The target was the endonuclease subunit of the RuvABC resolvasome from Pseudomonadota, which cleaves Holliday junctions. Its binding site lay across a helix bearing E104, I105, R107, M108 and S109, neighbouring strands bearing W67, L69 and L75, and the loop residue D73.

Target sequence: MTSKTREMADVAGYDHITVTRAHTRARERFTEQPATSATTATEAKATNGDVLPDTVLALDLGTTTGWALHGHDGLITSGTVSFRPSRFDGGGMRYLRFTNWLTEIDRMSGPISTIWFEEVRRHAGTDAAHVYGGLMATLTAWAELRGVPYEGVPVGTIKRHATGKGNAAKQAMIDAVRARGFDPADDNEADAIALLLWAIETKGGMA

Starting binder, a nanobody numbered sequentially along its chain: QVQLQESGGGLVQAGGSLRLSCAASGNIRGTGPMGWYRQAPGKEREFVAAISYRGGTNYADSVKGRFTISRDNAKNTVYLQMNSLKPEDTAVYYCASGFLTYWGQGTQVTVSS

Structure prediction before any mutation:
């Protein structure tokens, strides 16, 4: 009887919030060239009859975090996720939710090969700087525990690759990512897609 | 927007088999892997299996060798073939996509001894 009244949302309030915010950007948008190239290179190294393409994760860290992922099947997925605390959360819960989210990405996508994140040196204020620093510390600790390479990328580098200008504004970034065939919901998702495309196209996805 | 509907749950004897289906409406290609999670009474939800659009699979250690995930992209449907079922497999099984964005309503699987 009790199992019939349980729903996924009833069991974990913070899981429900995370799932709802991760809802964004499951749209039919794919970049054709970078994913195809990575898949082809992975297939050329098939020595055991199994070839596993690299899984590359790109993050624009913040309370609303943009993410973009190149999966082992060569397809790109993107979205946003919120780590805003619920009204009953202790101060560490947002970082636990981020840790759990990273772990679930790894489970769903297969092992993450490389993580890229936007390196931010200016923030709107002290609170924003603390949240960014906390998320970055959580991310890098998670990656160190699992032996996953990671690297921060200066925002100007990402913007120049995406738009031709290192100081591109929010709408210019969105427009540039749309021109590549993606449909980001906001600048957070757009920045993550732009970072992922930079990583694939200039570094082969490797840190 | 993607909607997911599970089916195929039920009561089965230990050692038996069931096949779950998850029908998706909408285009599931752009949502990343699709997969199954399960939740037993009083326990946290746990990962079971995932399959990418092009067929790459991942499994939880507890189901490896017994469960097989597959997909039919023409039907927008993902399947979980569950063999050698144990009482420990008793749970509500949820289909998931979009990296935890989209969830089905769940289908009950009960394995009796």
């Amino acid at each position: 009887m009790t199992s019939k009244t349980r729903e996924m949302a009833d069991v974990a309030g913070y899981d429900h919030i995370t799932v709802t915010r991760a809802h964004t950007r499951a749209r039919e948008r794919f970049t054709e060239q970078p994913a195809t190239s990575a898949t082809t290179a992975t297939e050329a190294k098939a020595t055991n009859g199994d070839v596993l393409p690299d899984t590359v994760l790109a993050l624009d860290l913040g309370t609303t975090t943009g993410w973009a992922l190149h999966g082992h099947d060569g397809l790109i997925t993107s979205g946003t996720v919120s780590f805003r605390p619920s009204r009953f959360d202790g101060g560490g819960m947002r970082y636990l939710r981020f840790t759990n989210w990273l772990t679930e990405i790894d489970r769903m996508s297969g092992p993450i090969s490389t993580i890229w994140f936007e390196e931010v040196r200016r923030h709107a204020g002290t609170d924003a700087a603390h949240v960014y620093g906390g998320l970055m510390a959580t991310l890098t600790a998670w990656a160190e525990l699992r032996g996953v390479p990671y690297e921060g990328v200066p925002v100007g580098t990402i913007k120049r690759h995406a738009t031709g200008k290192g100081n591109a504004a929010k709408q210019a970034m969105i427009d540039a990512v749309r021109a590549r065939g993606f449909d980001p919901a906001d600048d957070n998702e757009a920045d993550a897609i732009a970072l992922l495309l930079w990583a694939i196209e200039t570094k082969g996805g490797m840190a | 927007q993607v909607q997911l509907q599970e089916s195929g749950g039920g009561l089965v004897q230990a050692g038996g088999s069931l096949r779950l289906s998850c029908a998706a409406s909408g285009n599931i290609r752009g949502t990343g892997p699709m997969g199954w999670y399960r939740q037993a009474p009083g326990k946290e939800r746990e990962f079971v299996a995932a399959i990418s659009y092009r067929g790459g699979t991942n499994y939880a250690d507890s189901v490896k060798g017994r469960f097989t995930i597959s997909r039919d992209n023409a039907k927008n449907t993902v399947y979980l073939q569950m063999n050698s079922l144990k009482p420990e497999d008793t749970a509500v099984y949820y289909c998931a996509s979009g990296f935890l964005t989209y969830w089905g309503q769940g289908t009950q699987v009960t394995v009796s001894s």

All structures and outcomes were computed, not measured in experiments. Each step mutated the parent sequence, meaning the best design so far, and was compared with it.

Against the parent sequence, R54->L in CDR2 was predicted to leave a poorer binder. Arginine had hydrogen-bonded to the backbone of target D73 and rested on D73 and L75, whereas leucine touched only D73. The binder shifted, and its N58 gained a hydrogen bond to the target's R107 backbone while its F47 left M108.

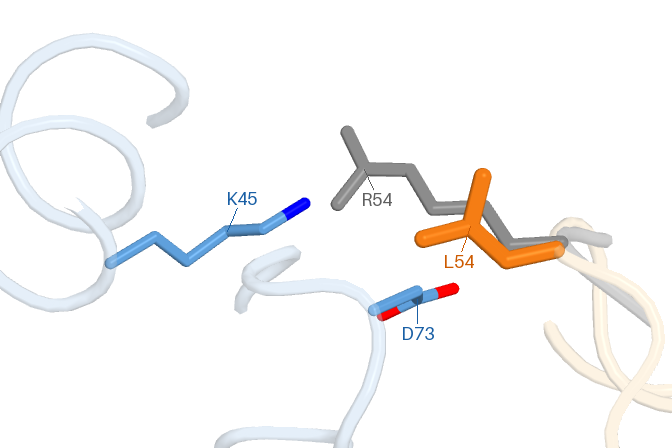
R54->L near target D73, with the old side chain gray, the new one orange and target residues blue. Dashes in these pictures mark polar contacts in a single prediction; a bond that most other predictions lack is treated as absent in the text.

The Y53->R/R54->L pair in CDR2 severely compromised predicted affinity. R53 still lay against target L75, but L54 again lacked arginine's hydrogen bond and L75 contact, and binder S52 traded target D73 for H72. The larger drop than with leucine alone suggested that tyrosine suited the greasy L75 better than a charged side chain did.

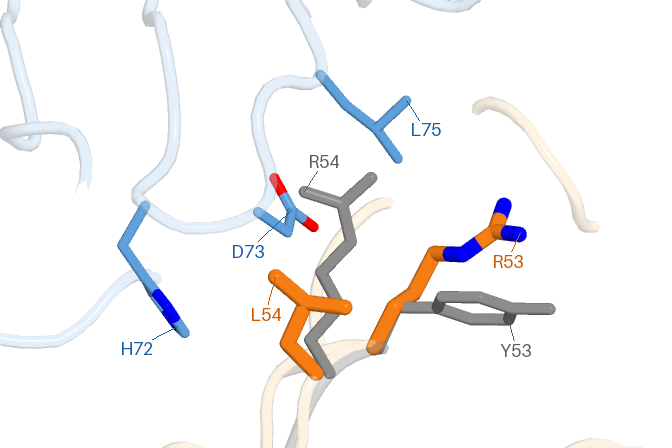
Y53->R/R54->L beside target H72, D73 and L75.

After A50->Y/G56->P, also in CDR2, the binder was expected to hold on far more loosely, and no reliable pose emerged. A50 had sat against target M108, and G56 had grazed H72. A bulky ring may have crowded the helix, or proline may have strained the loop; the two were not separated.

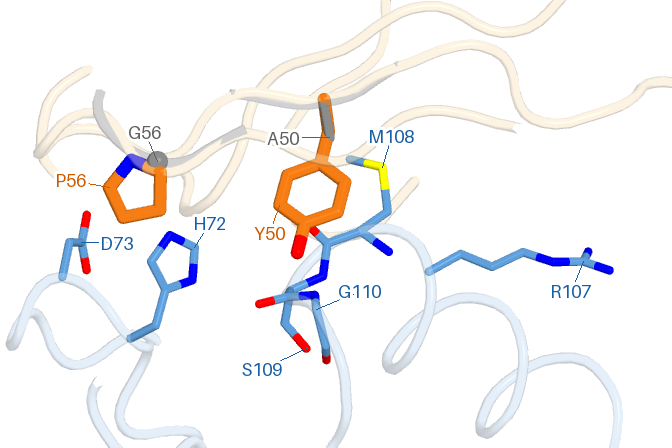
A50->Y/G56->P on the earlier pose, near target H72, D73 and M108.

The bottom line on G56->Q/F99->D was much poorer predicted binding, with no dependable placement. F99 in CDR3 had nestled among target W67, L69, I105, M108 and S109. Burying a charge in that largely hydrophobic patch was probably costly, though glutamine in CDR2 could also have contributed.

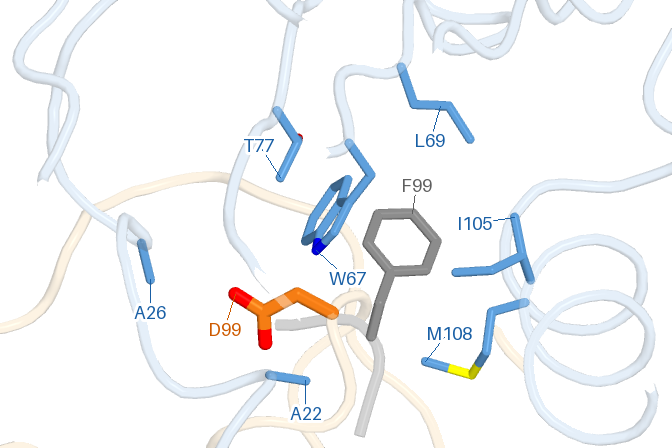
F99->D on the earlier pose, among target W67, L69, I105 and M108.

P33->Y in CDR1 was predicted to make a better binder, and it became the parent sequence. Proline had reached only target M108, while tyrosine also met L69, L75, T77 and S109. The large ring apparently bridged helix and strands, outweighing a lost contact between binder S52 and target D73.

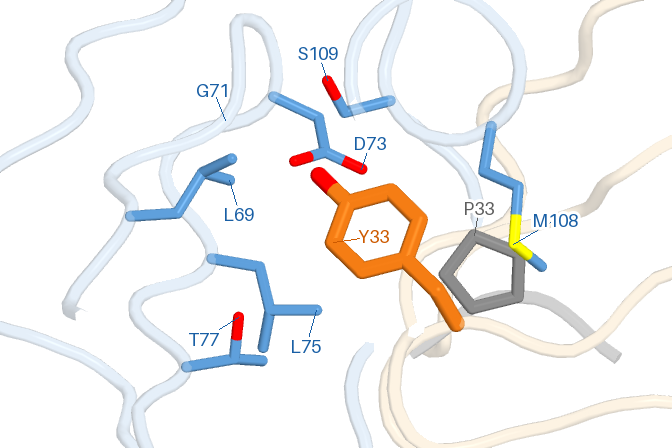
P33->Y among target L69, L75, T77, M108 and S109.

The R54->I mutation sharply reduced computed affinity. Isoleucine touched target H72 and D73 but gave up the backbone hydrogen bond and L75. As the binder moved, its Y33 lost L69 and its F47 lost M108, so the damage seemed to spread into the hydrophobic centre.

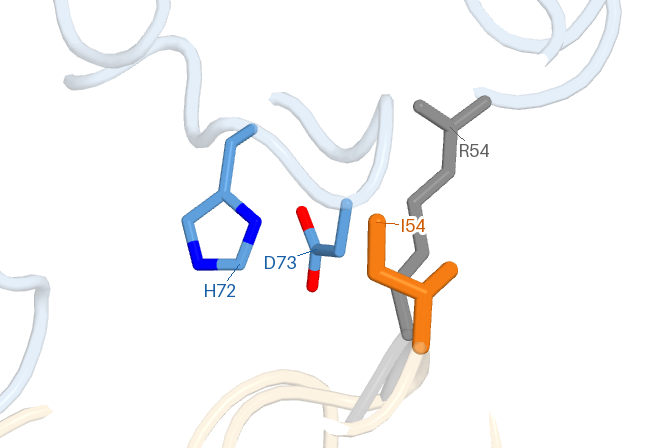
R54->I beside target H72 and D73.

With G32->W/Y33->F in CDR1, the modelled hold was far looser and the pose uncertain. G32 had only brushed target L75 and T77, perhaps leaving no room for tryptophan. Phenylalanine kept the ring at 33 without its hydroxyl, but was never tested alone.

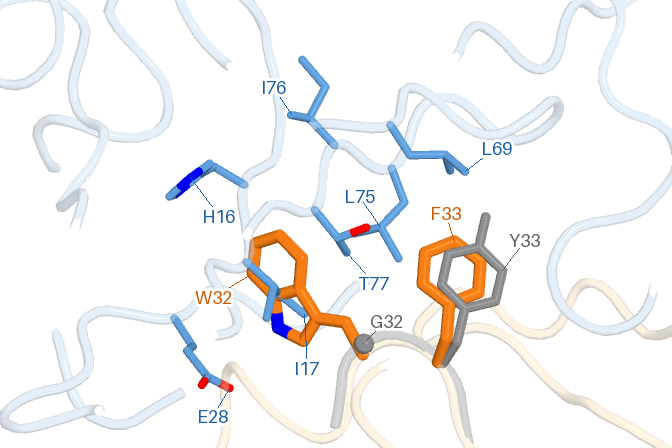
G32->W/Y33->F on the earlier pose, near target L69, L75 and T77.

For Y33->V, the verdict was much weaker predicted binding, without a trustworthy pose. Valine is hydrophobic but was probably too short to span target L75 and M108 as tyrosine had.

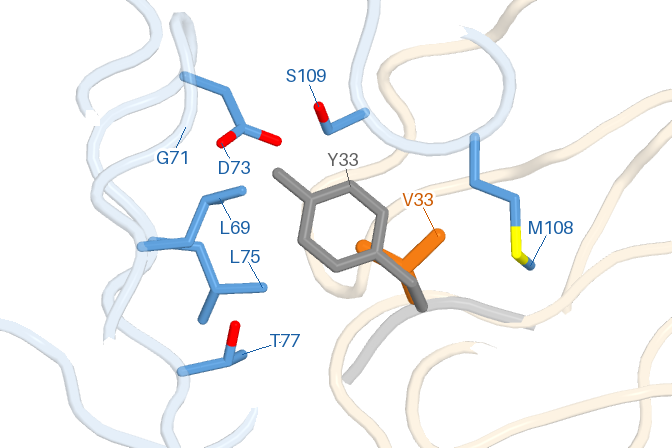
Y33->V on the earlier pose, facing target L69, L75, T77 and M108.

Relative to the parent sequence, G32->R was predicted to give a far poorer binder. Arginine leaned on target L75, which glycine had only skimmed, but the nanobody docked differently. As with tryptophan, the original arrangement may have been unable to accommodate a large side chain here.

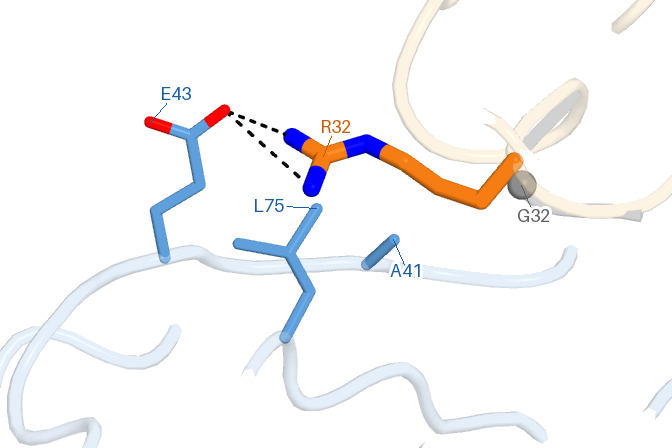
G32->R near target A41, E43 and L75.

The CDR1 pair I28->P/Y33->V heavily compromised expected affinity and yielded no convincing pose. I28 had made no lasting target contact. Valine alone had already been very damaging, so losing the ring at 33 could account for the result, leaving proline's effect unknown.

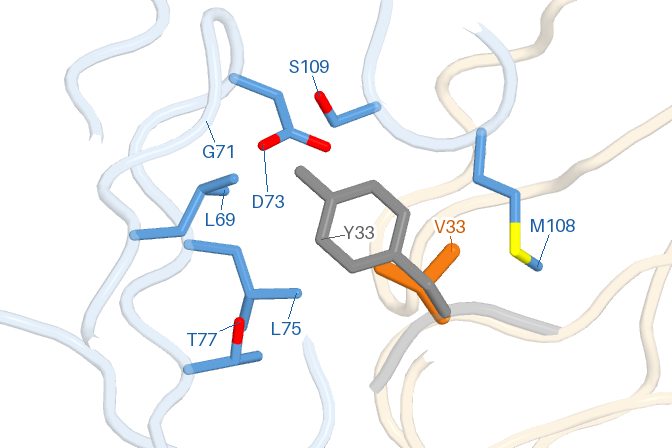
Y33->V from this pair on the earlier pose, near target L69, L75 and M108.

After N27->Y in CDR1, the binder was predicted to grip more loosely. Neither residue touched the target consistently, but the pose moved and the backbone of binder F99 lost a hydrogen bond to target W101, suggesting an indirect effect.

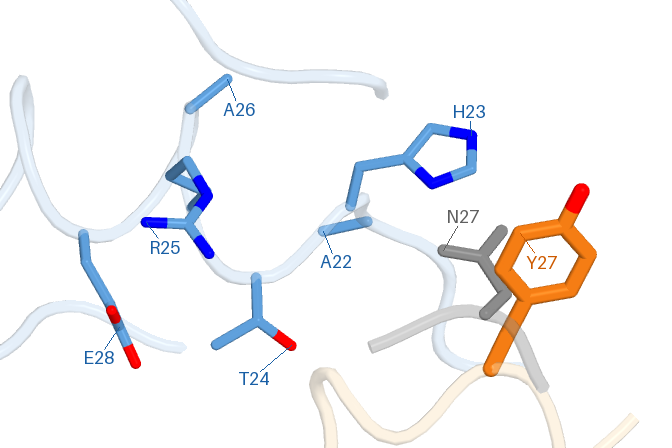
N27->Y with target H23, T24, R25 and A26.

The upshot of A50->S was poorer computed binding. Serine kept alanine's contact with target M108 and added a hydrogen bond to its backbone. That bond may not have repaid the cost of burying a hydroxyl beside methionine, or of the accompanying shift.

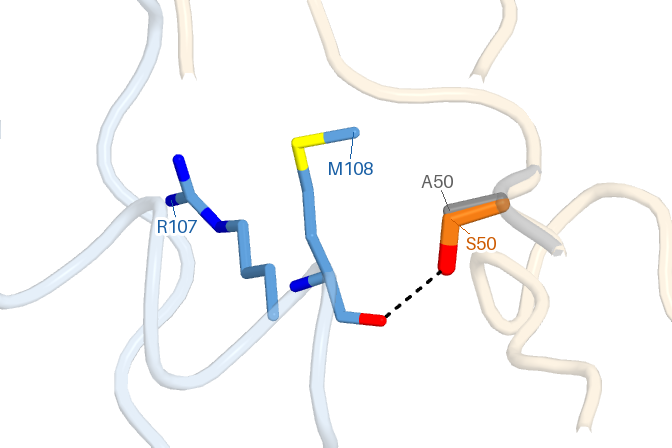
A50->S beside target R107 and M108.

G30->H in CDR1 was predicted to leave the binder essentially unchanged and was not kept. Neither glycine nor histidine engaged the target steadily. Binder R29 gained a hydrogen bond to the backbone of target D183, with no evident net benefit.

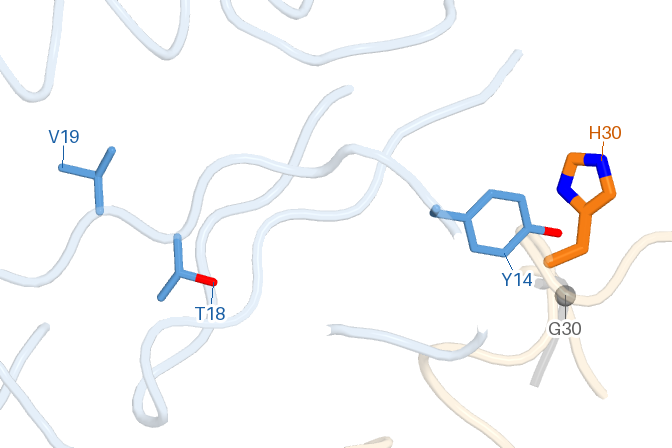
G30->H with target Y14, T18 and V19.

The R54->L/Y102->G pair boosted predicted affinity and became the parent sequence. Leucine gave up arginine's hydrogen bond but this time retained both target D73 and L75. Position 102 in CDR3 had no steady contact as either residue, so any contribution was probably indirect, perhaps through the slightly altered pose.

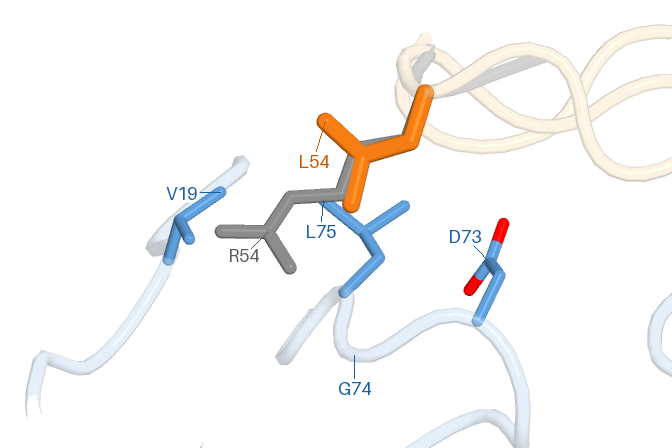
R54->L from this pair, beside target D73, G74 and L75.

After the reversion L54->R, the modelled binder held on more loosely. Arginine kept leucine's contacts and hydrogen-bonded to the backbones of target D73 and G74, so the contacts did not explain the decline. The comparison did isolate leucine as preferable once Y33 and G102 were present.

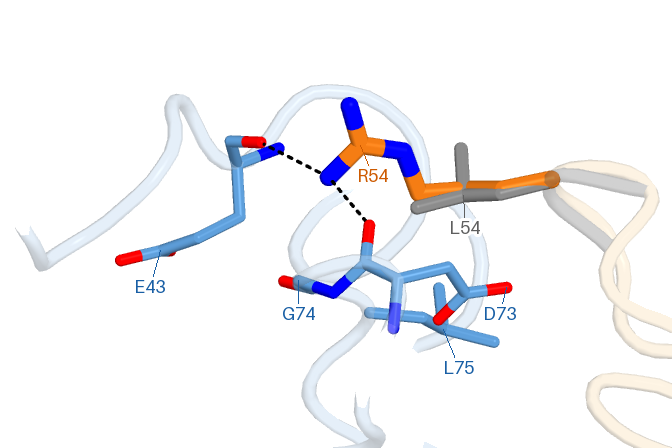
L54->R beside target D73, G74 and L75.

The best design overall carried P33->Y/R54->L/Y102->G. It had a confidently modelled interface and was predicted to bind far better than the starting nanobody.

Final sequence: QVQLQESGGGLVQAGGSLRLSCAASGNIRGTGYMGWYRQAPGKEREFVAAISYLGGTNYADSVKGRFTISRDNAKNTVYLQMNSLKPEDTAVYYCASGFLTGWGQGTQVTVSS

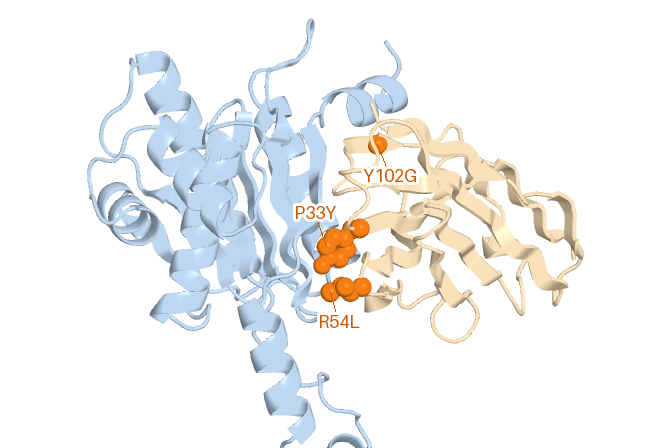
The final complex, with the target pale blue, the binder pale orange and side chains differing from the start as orange spheres.

Overall, the predictions favored aromatic coverage of the target's hydrophobic patch: binder Y33 across L69, L75, T77 and M108, and F99 against W67, L69, I105 and M108. Binder F47 and a small, nonpolar A50 also covered M108, while Y53 lay on L75. Position 54 depended on context, with leucine favored only in the Y33/G102 background, where it reached L75. Around this centre, binder Y37 hydrogen-bonded to target E104, S52 and G56 to D73, and N58 to the M108 backbone, while R29 formed a salt bridge with D183.

The predictions disfavored valine at 33, serine at 50, isoleucine at 54, tyrosine at 27 and a large residue in place of G32. Charges at 53 or 99 and bulk at 50 also fared badly, though only in paired mutations. An extra hydrogen bond was not by itself a sign of better predicted binding.